# A nanobody against serine O-acetyltransferase

The target was serine O-acetyltransferase from *Bacteroides thetaiotaomicron*.

Target sequence: MKALRMFQSDYNRWYSGEINEEKLNMTPQFQAVLLYCIANNVCKIGADSFSLLGRHIGQIEIYYSTDIGPGFKINHGVGSVIGARAKIGSNFTIHQNCTIGDRKGGRPTIGDNVVMYAGLMVLGKISVDRVVLWEPIVLF

Starting nanobody, numbered sequentially along the chain: DVQLVESGGGLVQPGGSLRLSCAASESISSLDLMAWYRQGPGEQRELVAVIVSPRLYAYADSVKGRFTISRDNAKNMVYLLMSNLRPEDTAVYYCNRHIFAPWGQGTQVTVSS

Here is the predicted structure of the unmutated complex.
């Protein structure tokens, strides 16, 4: 099932090997990602309520219709929003209090291997193709 | 692996009601995300309802207000109460713990006049 393969790739950003359900159940943001993977693959339309449930569970809002590539990783994630119709590449990492959203009808396109550090906002018709660093001590 | 057995399906007229049951072979954790899915003729399997706790649940828009998911952890049971059934609800219904348990045979619901 594609949802399971998607979630397995995301899980492997934290832990090697097969999914350990005990680790999943202890990690609320993981449960939110799992729900996103399920809803993204097995909902037709009108499934916003599953995204809102994920927000209650993991304190991160991930719209079910968002296209996120394999290897999605959340570092804390509290207060982050990944809005509908954004397109996001592989090995994406997001921290807390981030926003990816539409502006004036445009939506972001985010490439592979991008890291969004805490508080970063990516809005509207913009393309981000490399690691995004906001902390000077992380920039090289 | 937990085994999940669905039951309670049948033939019903539009506007009717059915209560589906999902029996688990092992204890269901209070943290497990329990879900009902369905697959109509020629369609992909879709998520219908999810429950974690009495306060943490969600429904697909197509069934909201008509279907009620519930769980009884003491009996290792998950339920789907379906009311005001429509022909488009015709499908094989499946439950799962997250999506990791082996899929059962499901239970057929047919809504037809």
């Amino acid at each position: 099932m594609k949802a399971l393969r998607m979630f397995q790739s995301d899980y492997n950003r934290w832990y090697s090997g097969e999914i350990n359900e005990e680790k999943l159940n202890m990690t609320p943001q993981f449960q939110a990602v799992l729900l996103y993977c399920i809803a993204n693959n097995v909902c037709k339309i009108g499934a916003d309520s599953f995204s809102l449930l994920g927000r209650h569970i993991g304190q991160i809002e991930i719209y079910y219709s968002t296209d996120i590539g394999p290897g999605f990783k959340i570092n804390h994630g509290v207060g982050s929003v990944i809005g509908a119709r954004a397109k996001i590449g592989s090995n994406f990492t997001i921290h807390q209090n981030c926003t990816i959203g539409d502006r004036k009808g445009g939506r972001p396109t985010i490439g592979d291997n991008v890291v969004m550090y805490a508080g970063l906002m990516v809005l509207g018709k913009i393309s981000v193709d490399r690691v995004v660093l906001w902390e000077p001590i992380v920039l090289f | 692996d937990v085994q999940l057995v669905e039951s309670g399906g049948g033939l019903v007229q539009p506007g009717g009601s059915l209560r589906l049951s999902c029996a688990a072979s092992e204890s269901i954790s209070s943290l497990d995300l329990m879900a009902w899915y369905r697959q109509g003729p020629g369609e992909q399997r879709e998520l219908v309802a999810v429950i974690v706790s009495p306060r943490l649940y969600a429904y697909a828009d197509s069934v909201k207000g008509r279907f009620t998911i519930s769980r009884d952890n003491a009996k290792n049971m998950v339920y789907l109460l379906m009311s005001n059934l429509r022909p488009e609800d015709t499908a094989v219904y499946y439950c799962n713990r997250h999506i990791f348990a082996p899929w059962g045979q499901g239970t057929q619901v047919t809504v037809s006049s």

All structures and mutation effects were computed, and none was measured experimentally.

## CDR2 and the base of CDR3

The variant combining Y57K and R97E was a much poorer predicted binder than the starting design, which remained the running best. Tyr57 had only grazed the target's Leu53, while Arg97 formed a salt bridge with the target's Glu21. No reliable pose emerged, but a glutamate facing that acid would plausibly be repelled.

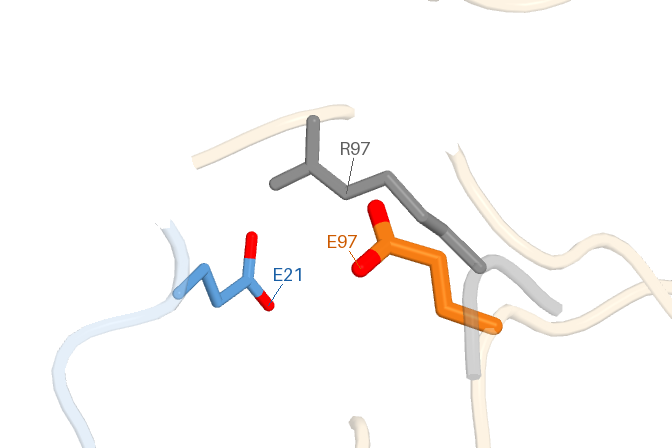
R97E laid onto the earlier design's pose by the target's Glu21, with the old side chain gray, the new orange and target residues blue. Here and below, any dashes link polar atoms that lie close in one sampled model; a bond that most other predictions lack is treated as absent in the text.

L56N with Y59W was predicted to be deleterious. Asn56 kept leucine's packing against the target's Leu53 and His56 and added a hydrogen bond to the histidine, while Trp59 retained the backbone bond to the target's Ser49. The binder's Val52 gained the target's Ile57, but Val50 lost Leu53. These mixed changes offered no clear explanation.

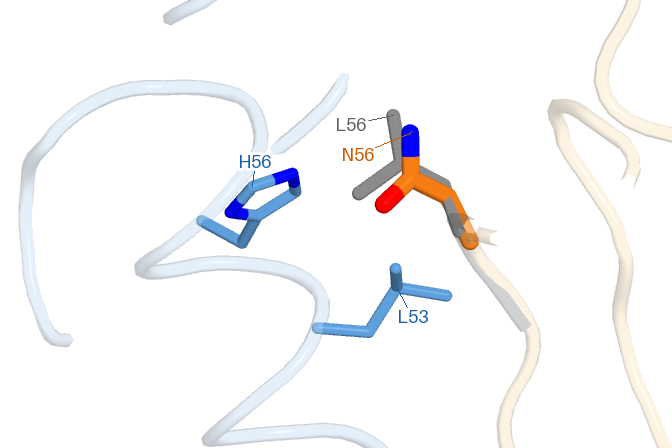
L56N beside the target's Leu53 and His56.

V52I and L56K gave a better predicted binder, and both were carried forward. Isoleucine, one carbon larger, packed against the target's Ile57, which valine had only brushed. Lys56 still lay against the target's His56 but gave up Leu53. The closer hydrophobic fit may have helped, although neither mutation was tested alone.

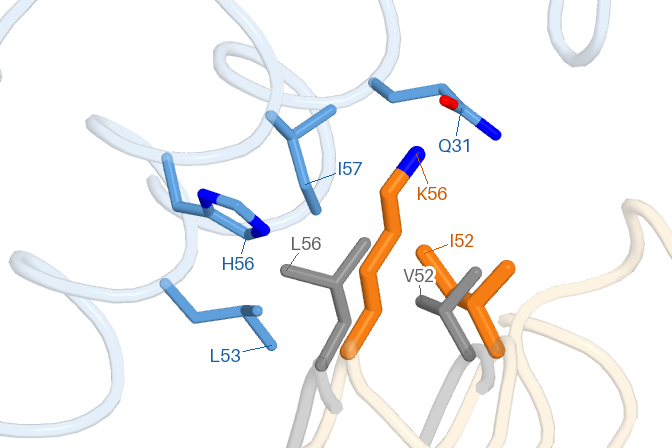
L56K and V52I with the target's Gln31, Leu53, His56 and Ile57.

Pairing A58T with R97Q was predicted to be strongly deleterious, and the variant could not be placed with confidence. Ala58 had nestled against the target's Ser49, Phe50 and Leu53, where a branched threonine might not fit. Glutamine also lacked the charge for the Glu21 salt bridge, so either mutation could have been responsible.

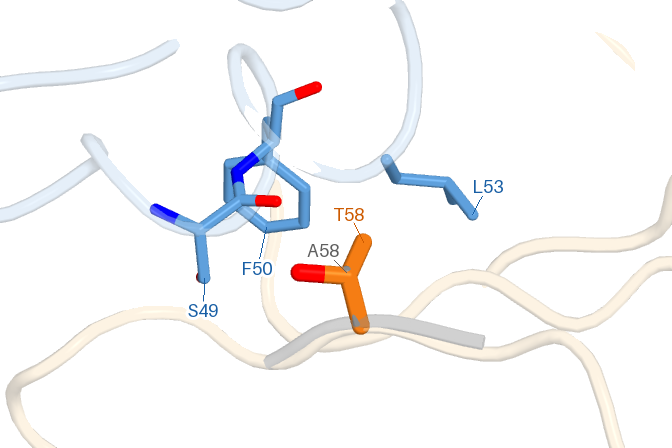
A58T laid onto the earlier design's pose, near the target's Ser49, Phe50 and Leu53.

## CDR3 and the surface around the target's Asn25

H98N was predicted to be beneficial and joined the running best. Asparagine kept histidine's packing on the target's Leu24 and Leu34, without its hydrogen bond to the target's Asn25. The contacts alone did not account for the gain.

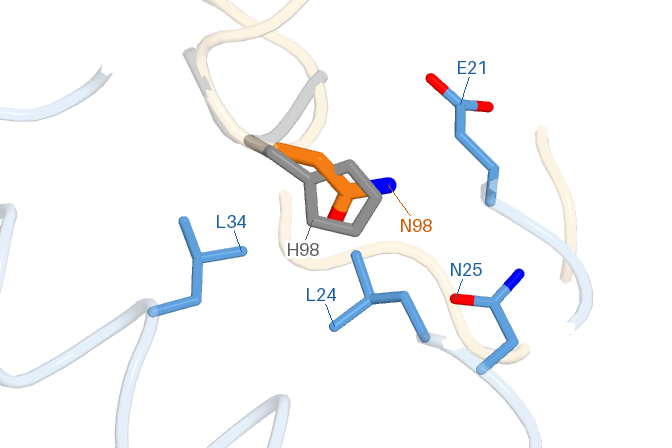
H98N among the target's Glu21, Leu24, Asn25 and Leu34.

At the same position, N98L produced a much poorer predicted binder. Leucine kept the target's Leu34 but traded Leu24 for Ile38. The binder's Leu33 moved from the target's Leu35 to Gln31, while Tyr37 and Phe100 lost the target's Val42 and Leu4, respectively. The greasy side chain seemed to settle differently and unseat its neighbors.

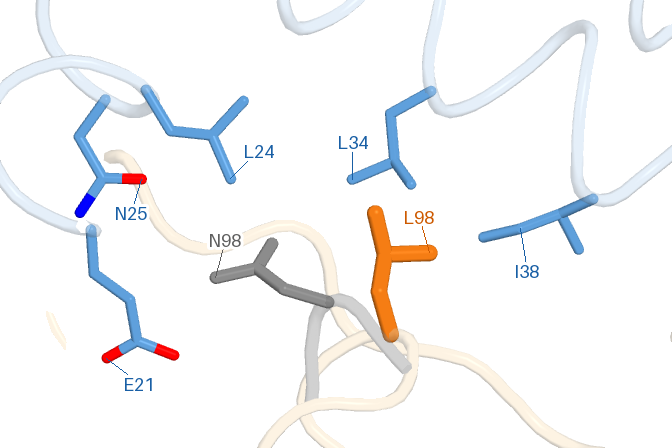
N98L with the target's Glu21, Leu24, Asn25, Leu34 and Ile38.

D32A with R55S was a better predicted binder and became the running best. Asp32 had sat close to the like-charged Glu21 of the target, whereas alanine merely brushed Asn25. Position 55 hardly met the target's His56 before or after. The binder's Asn98 now hydrogen-bonded to both Glu21 and Asn25, although its Glu46 lost the target's Lys44. Relief of charge repulsion was a plausible cause, but the two mutations were not separated.

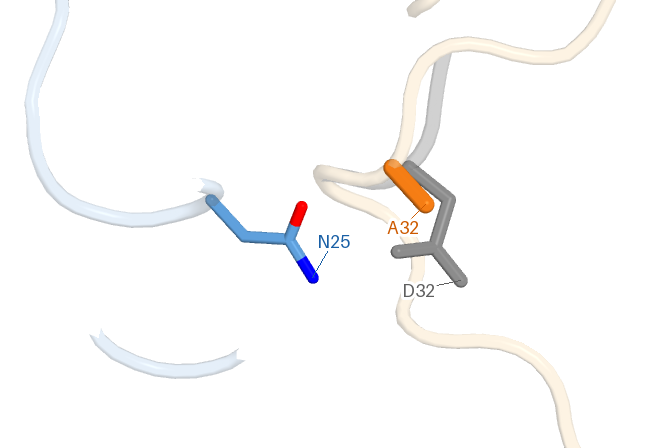
D32A beside the target's Asn25.

## CDR2 and the CDR3 loop

The combination of I52Y and Y59D was predicted to be deleterious. Tyr52 reached the target's Gln31 as well as Ile57, and Asp59 kept the backbone bond to Ser49. However, the binder's Asp61 lost its backbone bond to the target's Gly46 and came near the like-charged Asp48, while the binder's Leu33 lost Leu35. These costs may have outweighed the ring's wider reach.

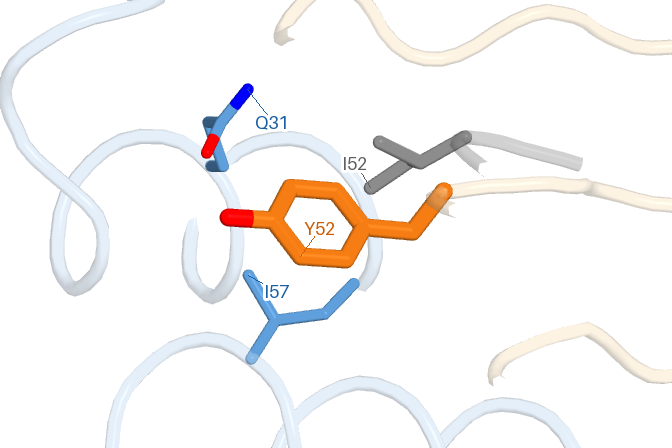
I52Y with the target's Gln31 and Ile57.

When I52Y was paired with N98S, the result was a much poorer predicted binder. Tyrosine packed on the target's Gln31, Leu53 and Ile57, but Ser98 made neither of asparagine's hydrogen bonds and only skimmed Leu34. The binder's Leu31 also lost its hold on Asn25 and Gln31. Serine was probably too short, though the tyrosine may have shared the blame.

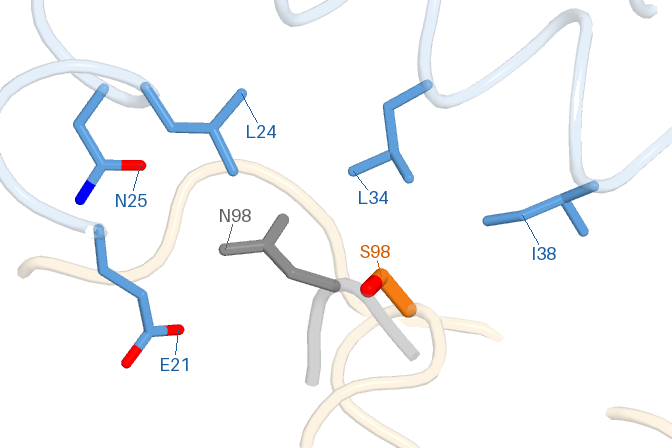
N98S with the target's Glu21, Leu24, Asn25, Leu34 and Ile38.

A32K together with F100V was predicted to be highly deleterious. Phe100 had packed against the target's Leu4, Phe7, Ile19, Glu21, Leu24 and Leu34, of which valine reached only Glu21. Lys32 lay on the target's Asn25 and Gln31 as the binder's Leu31 lost both. Vacating the largely hydrophobic pocket was the likeliest cost.

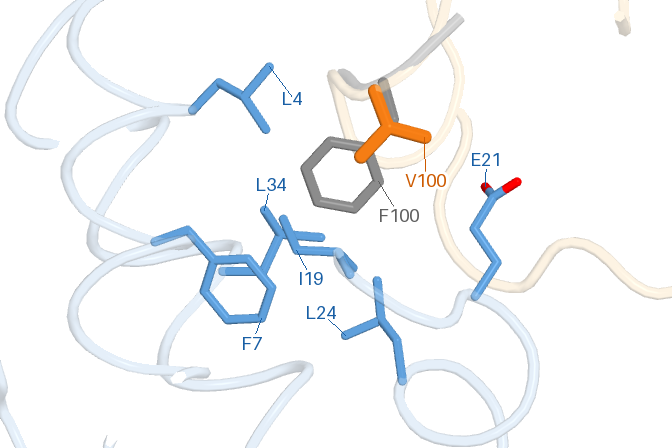
F100V with the target's Leu4, Phe7, Ile19, Glu21, Leu24 and Leu34.

The variant carrying N98K and F100Y was a far poorer predicted binder, with no dependable pose. Lysine may have been too long for asparagine's place by the target's Glu21 and Asn25, and tyrosine would have brought a hydroxyl into a mostly nonpolar pocket. Their effects could not be told apart.

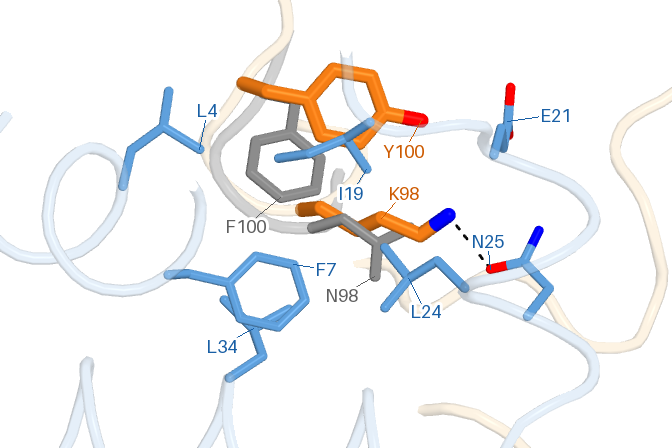
F100Y and N98K with the target's Leu4, Phe7, Ile19, Glu21, Leu24, Asn25 and Leu34.

On its own, R97N was predicted to be strongly deleterious. The short, neutral asparagine scarcely reached the target's Glu21, and the neighboring Asn98 lost its hydrogen bond to that acid too. This isolated the value of Arg97 and fitted the earlier results with glutamate and glutamine, which also removed its positive charge.

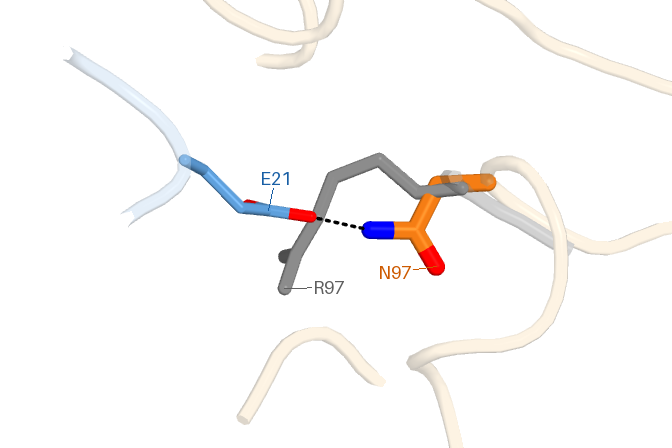
R97N beside the target's Glu21.

## CDR1 and the surrounding loops

L31I with Y57T made a much poorer predicted binder. Leu31 had packed on the target's Asn25 and Met26 and bonded through its backbone to Gln31, whereas isoleucine only grazed Asn25. The binder's Ser30 and Ala32 gained backbone bonds to Asn25, but Asn98 lost its bond there and Phe100 lost Leu34. Position 57 stayed marginal, suggesting that branching nearer the backbone at position 31 had shifted the loop.

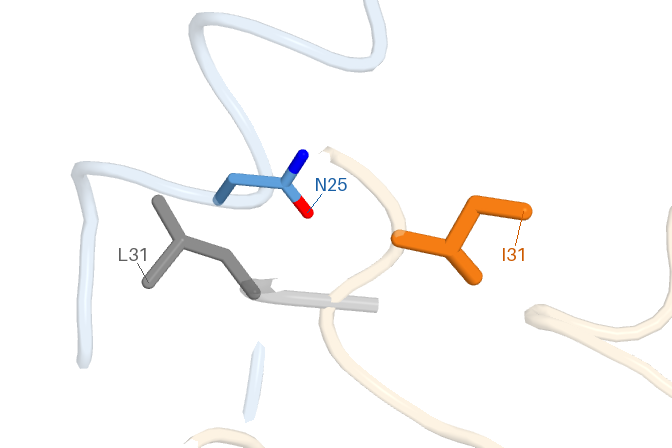
L31I by the target's Asn25, with the old binder laid onto the new pose.

A32S and I52V were together predicted to be neutral, leaving the running best unchanged. Serine, like alanine, just brushed the target's Asn25, and valine made only glancing contact with Gln31 and Ile57. Isoleucine's firmer packing therefore appeared dispensable in this setting.

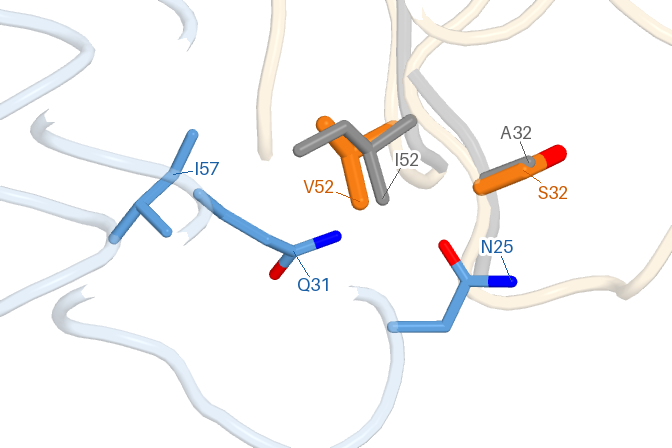
I52V and A32S with the target's Asn25, Gln31 and Ile57.

Combining S29L and K56W was predicted to be very deleterious. Ser29 had lightly touched the target's Asn25, but leucine lay against the charged Glu21, and the binder's Leu31 lost Asn25. Trp56 exchanged the target's His56 for Leu53. Either bulky residue might have disturbed the fit.

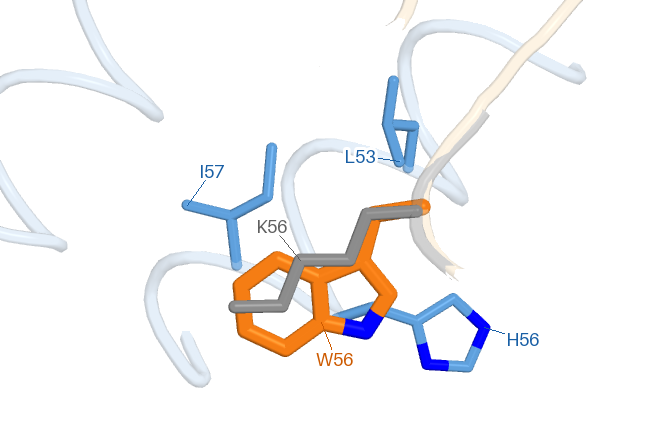
K56W with the target's Leu53, His56 and Ile57.

L33Y alone yielded a far poorer predicted binder. Tyrosine packed on the target's Leu34 instead of Leu35. The binder's Leu31 lost Asn25 and Gln31, and its Tyr37 lost Ile38, suggesting that the ring was too large to sit against this helix without displacing other contacts.

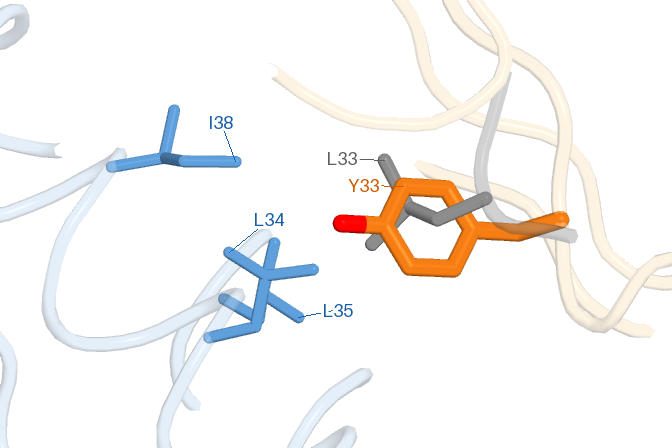
L33Y with the target's Leu34, Leu35 and Ile38.

N98M was predicted to be deleterious. Methionine gave up the hydrogen bonds to the target's Glu21 and Asn25 and only skimmed Leu34, Leu35 and Ile38. The binder's Leu33, Tyr37 and Asp61 also lost contacts, despite some new packing by Leu33, Arg97 and Ile99. Like leucine, it drifted toward Ile38, suggesting that the site suited a compact polar amide better.

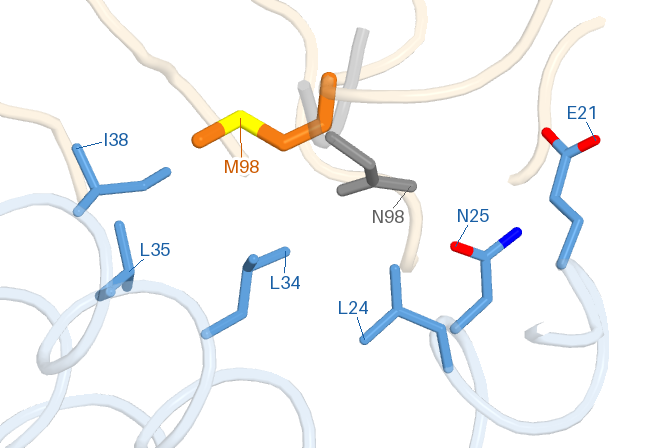
N98M with the target's Glu21, Leu24, Asn25, Leu34, Leu35 and Ile38.

With S29R, the nanobody was a much poorer predicted binder. Arginine replaced serine's slight contact with the target's Asn25 but found no stable partner. The binder's Ser30 and Ala32 gained backbone bonds to Asn25, while Leu31 lost its bond to Gln31 and Asn98 its bond to Asn25. The harm appeared indirect, through a rearrangement of CDR1.

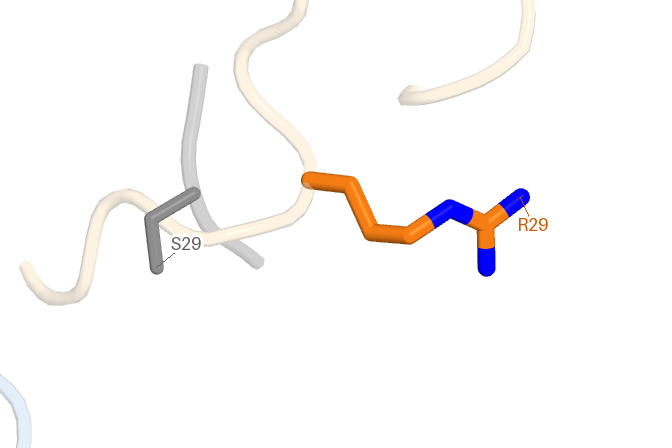
S29R, with the old binder laid onto the new pose and no target residue near enough to draw.

## The interface as a whole

The best design carried D32A, V52I, R55S, L56K and H98N. It was a far better predicted binder than the start, with a confidently modelled interface.

Final sequence: DVQLVESGGGLVQPGGSLRLSCAASESISSLALMAWYRQGPGEQRELVAVIISPSKYAYADSVKGRFTISRDNAKNMVYLLMSNLRPEDTAVYYCNRNIFAPWGQGTQVTVSS

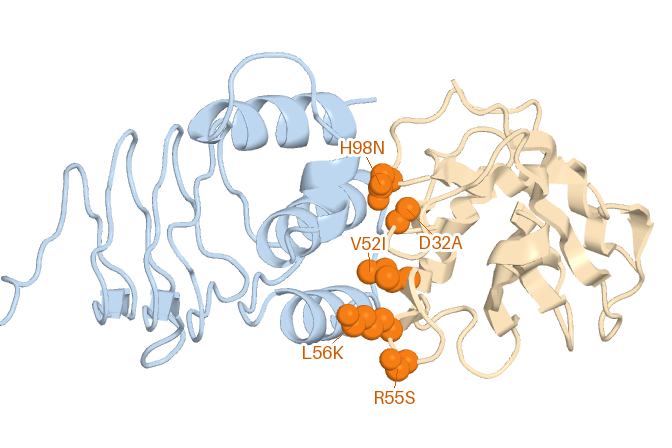
The final complex, with the target pale blue, the binder pale orange and side chains that differ from the start as orange spheres.

The predictions favored a binder that met the target's Glu21 with a long, positive Arg97 and a compact, polar Asn98, which also bonded to Asn25. They favored Phe100 in the adjoining hydrophobic pocket, and leucines at binder positions 31 and 33 against the target's Asn25, Met26 and Leu35. Small, uncharged residues suited binder positions 29 and 32, and either isoleucine or valine served at 52.

The binder's Tyr37, Leu47, Val50, Ala58, Ala60 and Ile99 covered the hydrophobic surface around the target's Ile38, Phe50 and Leu53, supported by backbone bonds from Leu47, Tyr59 and Asp61. None of these was mutated alone.

The predictions argued against acids near the target's Glu21, loss of the charge at binder position 97, leucine or methionine at 98, and added bulk at 29 or 33. Shrinking Phe100 and enlarging position 52 to tyrosine also looked unfavorable, though both were seen only in paired mutations.